Minibinder design against a VOC family protein

The chemical problem at this site is how to cover a helical surface that mixes charged side chains with small and greasy ones, along with nearby prolines that offer little to hydrogen-bond with. The target is a VOC family protein from Alphaproteobacteria, possibly one domain of it, and the binder has 82 residues. All structures and changes in binding described here are computational predictions, not observations.

Target sequence: MFSHATVGTTDIRRAVAFYDAVLTDLGIARQEADLEKGYAGYALAPETTPQFWVMLPINHQPATVGNGVTIAFEAPDRPTVDRFHAAALAHGGTNEGPPGLRPHYHPDYYGAYVRDPDGNKLCCVCHRPA

Starting binder: SEILELLIKKNKEGYLIIIFDKNGYPLVFMQKGKYQSYPSTEESRKLSEYLKDMKFKTGEEALRAIMEFVKDKGAKYRMVPQ

In silico complex, binder last:
Amino acid sequence: MFSHATVGTTDIRRAVAFYDAVLTDLGIARQEADLEKGYAGYALAPETTPQFWVMLPINHQPATVGNGVTIAFEAPDRPTVDRFHAAALAHGGTNEGPPGLRPHYHPDYYGAYVRDPDGNKLCCVCHRPA
Amino acid sequence: SEILELLIKKNKEGYLIIIFDKNGYPLVFMQKGKYQSYPSTEESRKLSEYLKDMKFKTGEEALRAIMEFVKDKGAKYRMVPQ
């Protein structure tokens, strides 16, 4: 479905520290980075797509956050959702919804919501039953 | 005795506390004086039940209560630098 998704940052080194920490338990690894040019790309190893990118905006203006945008990562189990949320809080993210069921989506929707240090909203979700 | 690890960070809004089990799995977090469990394990549920009746006015009170709980269980803890 997606080729890739990109979010902006004002501090690429801070963003890389955050995403390295929160994506590793999902099997998502940094595949490419150029901190001088201000970008880093992540993918589910050994796959090459879909990709997630964090970067300094190409127009050299400060990054902004789109109201209502959420980038969701899928977790294989509920403990991995918990680890994602804890890692995000530990590495400069903020809590936007602790791990738990959201049955109005479906009975097994177990999700957590955070913002990265730039304010980009993220979700980590497991759709599998317990 | 069970080994627990604590991450404690102070920010402009107070203390962030995250408690992990011996395998690095998160059990509870505290922010703005409120504890919430990571509900995927029995250990986090038990710790949350212990903490839910405790009322804290400050992050320092919450930290002290966690340190007392760690002592009572014979657990060990490690602080992560800010």

Each mutant is built on the incumbent, the best design so far, and compared with it.

L16I/S40D changes the binder's strand residue Leu16, which packs on target Leu89, and its loop residue Ser40, which hydrogen-bonds to target Asp82. This mutant may well bind less tightly than the incumbent, the prediction suggests. It has no reliable pose. A carboxylate beside Asp82 could be repelled, but the two mutations cannot be separated.

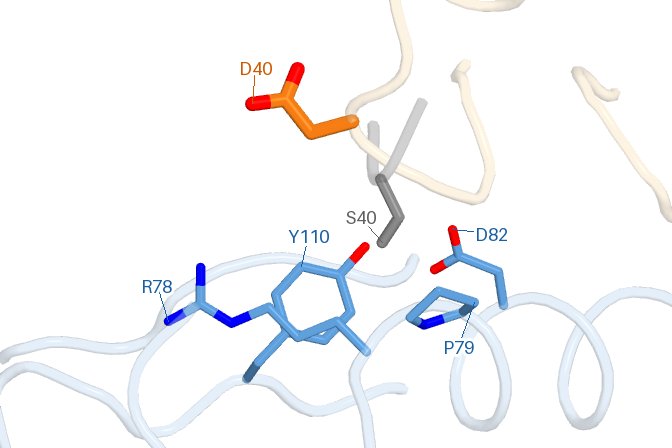
S40D overlaid on the earlier pose near target Arg78, Pro79, Asp82 and Tyr110, with the old side chain gray, the new one orange and the target blue. Each close-up shows one of several predicted models, with close polar atoms joined by dashes; the text goes by what most predictions agree on, which may be fewer bonds.

S40F alone replaces the hydroxyl that bonds to target Asp82. This form is predicted to perform worse than the incumbent. Its placement is uncertain, plausibly because a bulky phenyl ring cannot supply that hydrogen bond.

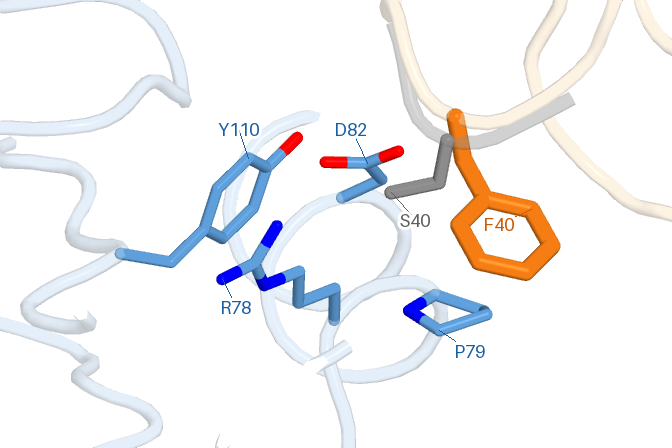
S40F with target Arg78, Pro79, Asp82 and Tyr110.

P26Q alters a binder loop proline lying against target Asp82, Arg83 and Ala86. It loses heavily on predicted affinity, and no convincing complex emerges. Proline probably both fixes the loop and fits compactly against the helix, which flexible, polar glutamine would do poorly.

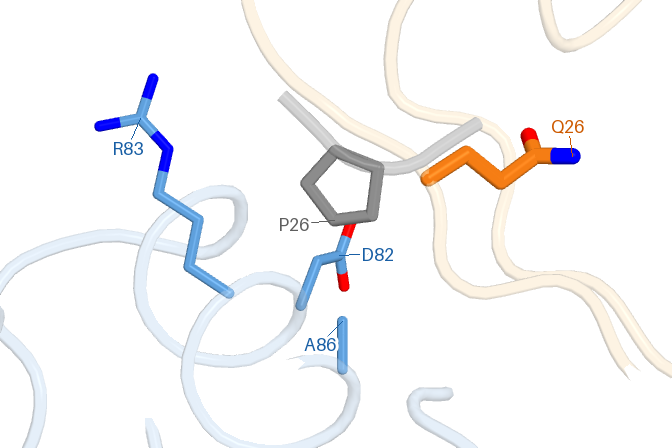
P26Q overlaid on the earlier pose beside target Asp82, Arg83 and Ala86.

Y25N/M54K changes two binder loop residues: Tyr25, which packs on target Pro79 and Asp82 and hydrogen-bonds to the latter, and Met54, which has no steady contact. The pair may well bind more tightly in the model, and becomes the incumbent. Asn25 hydrogen-bonds to target Arg83, while Lys54 stays clear. Binder Phe20 gains target Ala86, and binder Ile18 loses target Ala90. A small amide may let the loop settle better, though neither mutation is tested alone.

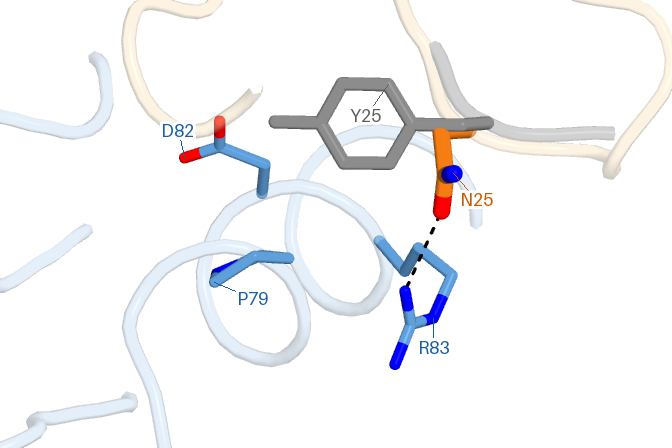
Y25N with target Pro79, Asp82 and Arg83.

K9Q/S40T changes the binder's helical Lys9, which touches target Ala90 and bonds to its backbone, and Ser40, which now packs on target Arg78 and Pro79 and holds Asp82 through both side chain and backbone. This form is expected to perform worse than the incumbent. Gln9 preserves the lysine's contacts. Thr40 adds packing on target Asp82 and Tyr110 but loses the backbone hydrogen bond. Its extra methyl may displace the loop, although K9Q could also contribute.

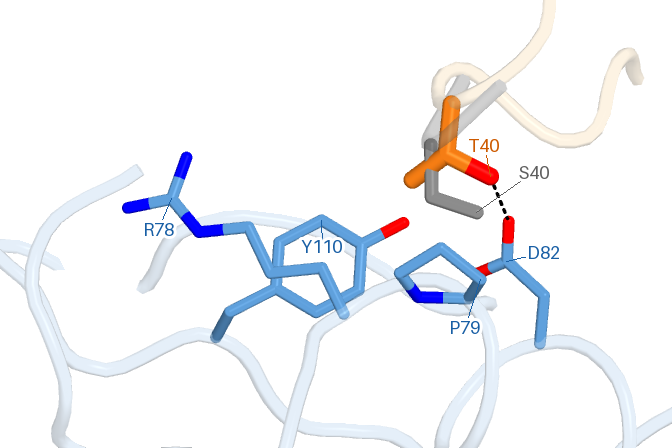
S40T with target Arg78, Pro79, Asp82 and Tyr110.

M67Y falls in the binder's third helix, where methionine makes no lasting target contact. It loses to the incumbent on computed affinity. Tyrosine makes none either, so the contacts leave this unexplained.

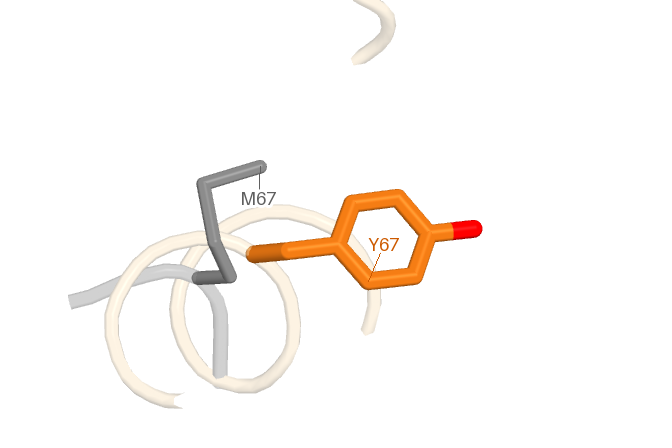
M67Y, with no target residue close enough to draw.

E13Q/Y38I changes the binder's helical Glu13, which touches target Thr94, and its loop residue Tyr38, which packs on target Asp82, His85, Ala86 and Pro99 and hydrogen-bonds to His85. The mutant may well bind far less tightly, by prediction, and finds no dependable pose. Isoleucine lacks both the broad ring and the hydroxyl, a likely cause, though E13Q accompanies it.

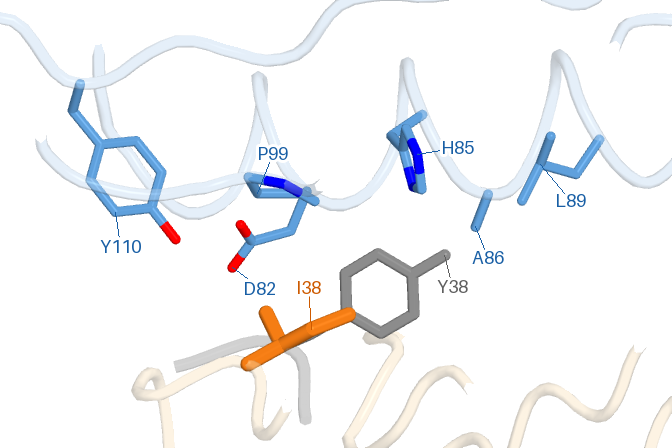
Y38I with target Asp82, His85, Ala86, Leu89, Pro99 and Tyr110.

P26Q returns, now beside Asn25, with the proline still resting on target Asp82, Arg83 and Ala86. It is predicted to perform far worse than the incumbent. The pose is again unresolved, suggesting that proline matters with either neighbor.

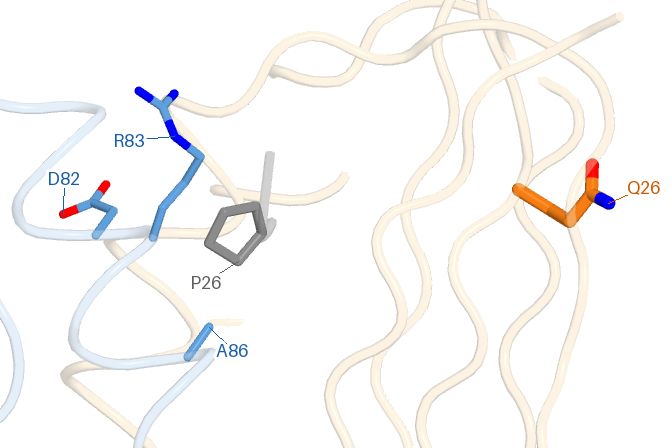
P26Q overlaid on the preceding design's pose near target Asp82, Arg83 and Ala86.

L16F enlarges the binder side chain that meets target Leu89. It loses on modelled affinity. Phe16 packs on target Ala90 instead, and binder Phe29 loses target Pro98. Leucine's shape may suit this spot best, with the ring shifting the sheet.

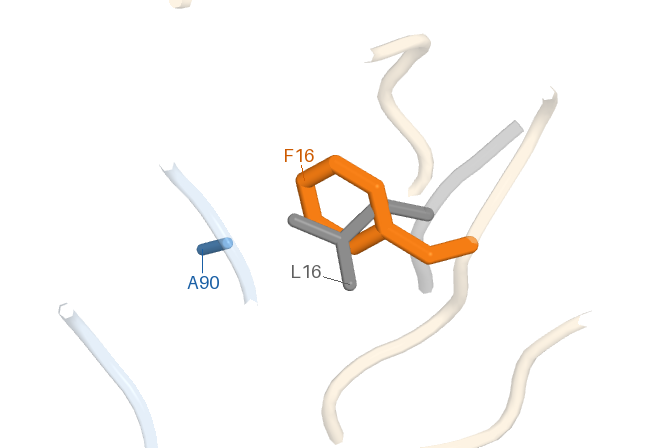
L16F near target Ala90, with the old binder laid onto the new pose.

P26M/Y38F changes both binder residues that share target Asp82 and Ala86, including the tyrosine bonded to target His85. The model suggests it may well bind far less tightly than the incumbent, and cannot place it with confidence. Losing proline could suffice, so the value of the tyrosine's hydroxyl remains unsettled.

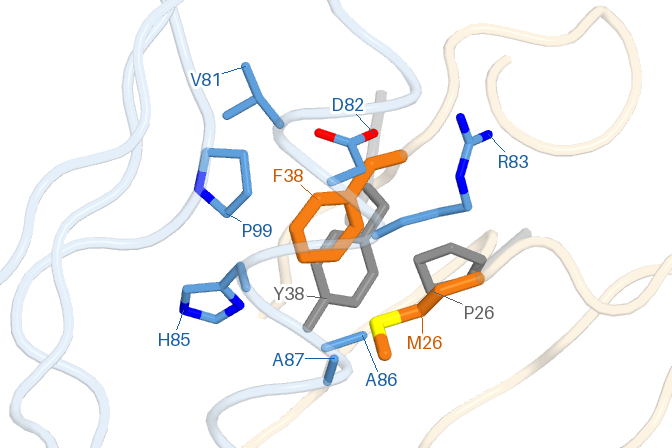
P26M/Y38F overlaid on the earlier pose, with target residues including Asp82, Arg83, His85, Ala86 and Pro99.

E13Q/Y38H revisits binder Glu13, against target Thr94, and Tyr38, between the target helix and Pro99. This form is expected to perform far worse, with no settled binding mode. Histidine can hydrogen-bond but may be too short and polar to stand in for tyrosine. E13Q again prevents a clean attribution.

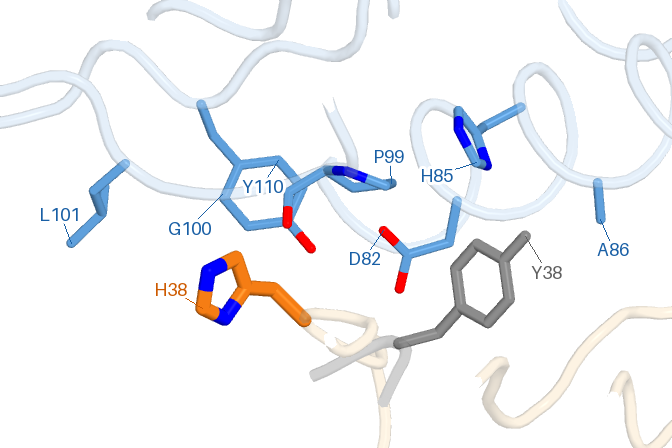
Y38H overlaid on the earlier pose, with target residues including Asp82, His85, Ala86 and Pro99.

S37V changes a serine in the binder's third strand that has no steady target contact. It wins on predicted affinity and is carried forward. Val37 also stays off the target, so contacts give no explanation. Valine favors strands and might steady the segment leading into Tyr38.

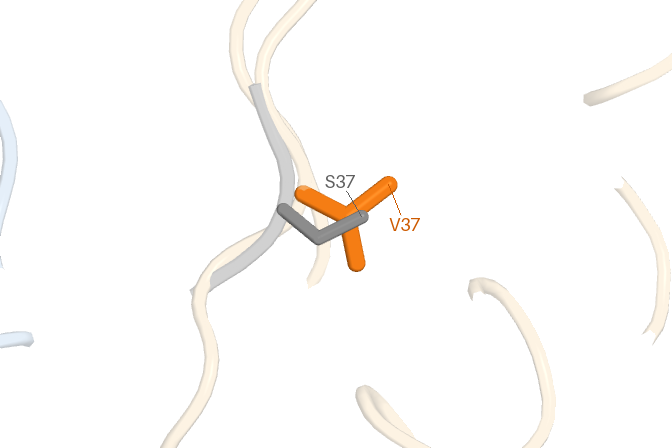
S37V, with no target residue near enough to show.

P39R replaces a binder loop proline that packs on target Pro99 and Tyr110. It may well bind far less tightly, according to the calculation. Arg39 touches target Asp82 instead, and binder Phe29 loses target Asn95. Approaching an opposite charge apparently does not repay the lost ring packing and loop rigidity.

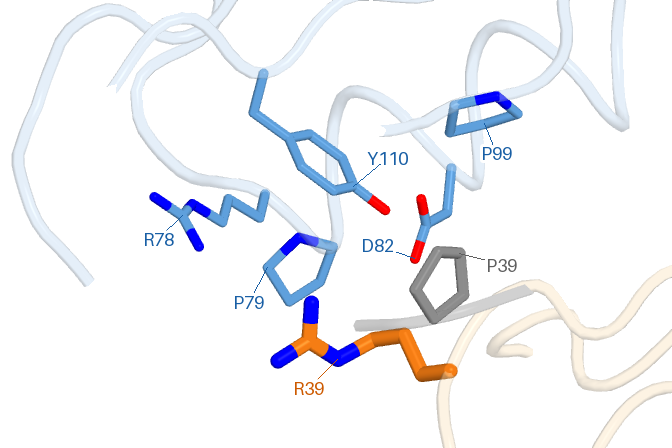
P39R with target Arg78, Pro79, Asp82, Pro99 and Tyr110.

F29W enlarges a ring on the binder's second strand that spans target His85, Leu89, Asn95 and Pro98. This form is predicted to perform on a par with the incumbent, which stays. Trp29 keeps all but Pro98, suggesting that a larger aromatic fits without adding benefit.

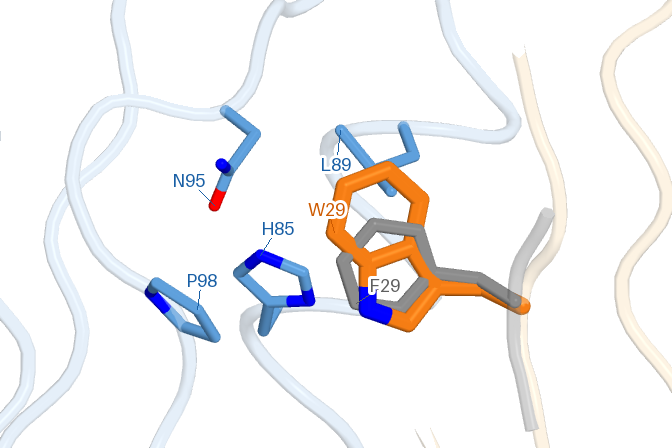
F29W with target His85, Leu89, Asn95 and Pro98.

F29M puts a flexible chain in place of the phenyl ring on that same patch. It loses on computed affinity. Met29 only grazes target Leu89. Taken with the tryptophan result, this suggests that the patch needs a broad, flat face rather than hydrophobicity alone.

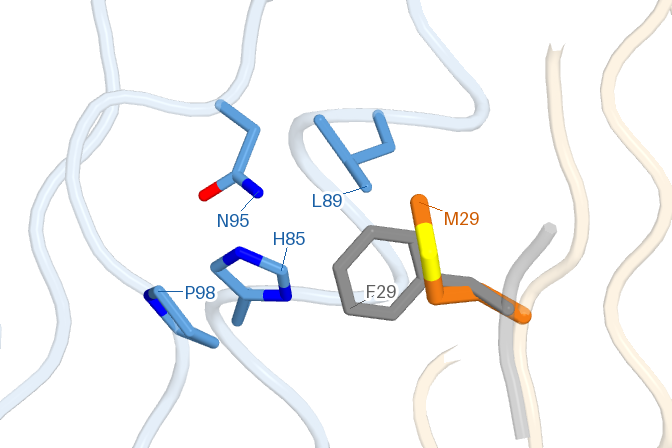
F29M with target His85, Leu89, Asn95 and Pro98.

L6E/Q36Y changes the binder's helical Leu6, which has no stable target contact, and its strand residue Gln36, which packs on target Pro98. The pair may well bind far more tightly, as predicted, and becomes the incumbent. Tyr36 still packs on Pro98, Glu6 stays off the target, and binder Lys9 loses its bond to the target Ala90 backbone. Aromatic rings stack well on proline, a plausible reason, but the share due to L6E is unknown.

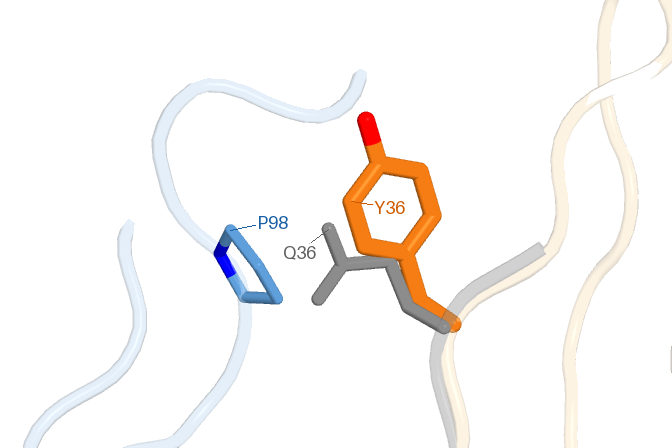
Q36Y with target Pro98.

The best design overall carries L6E/Y25N/Q36Y/S37V/M54K. It is predicted to bind far better than the start, with a confidently modelled interface.

Final binder: SEILEELIKKNKEGYLIIIFDKNGNPLVFMQKGKYYVYPSTEESRKLSEYLKDKKFKTGEEALRAIMEFVKDKGAKYRMVPQ

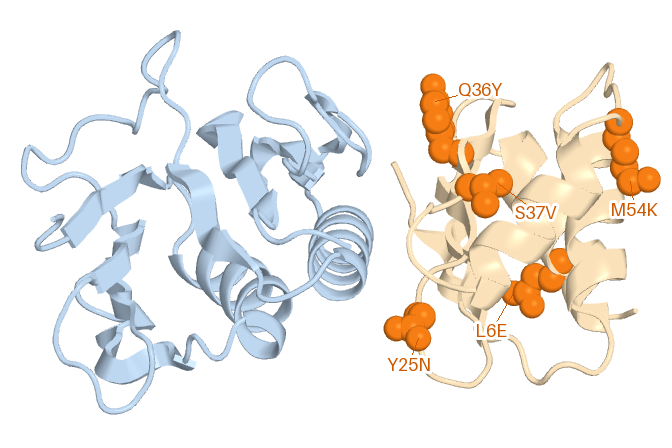
The final complex, with the target pale blue, the binder pale orange and the mutated side chains as orange spheres.

The predictions favor a binder that covers both the target helix and the neighboring proline loop. The core appears to be binder Pro26 against target Asp82, Arg83 and Ala86, Tyr38 bonded to target His85, and Pro39 on target Pro99 and Tyr110. Small polar side chains suit the charged end, with binder Ser40 holding target Asp82 and Asn25 reaching target Arg83. Binder Leu16, Ile18 and Phe20 cover target Leu89, Ala90 and Ala86, and the binder's own Arg78 bonds to the Ala90 backbone. An aromatic is favored at binder position 29, and probably at 36 over target Pro98, with valine at 37.

The predictions disfavor replacing either interface proline, bulk at binder position 16 or 40, and methionine at 29. Acid at 40 and substitutions of Tyr38 also look costly, though these appear only alongside other mutations.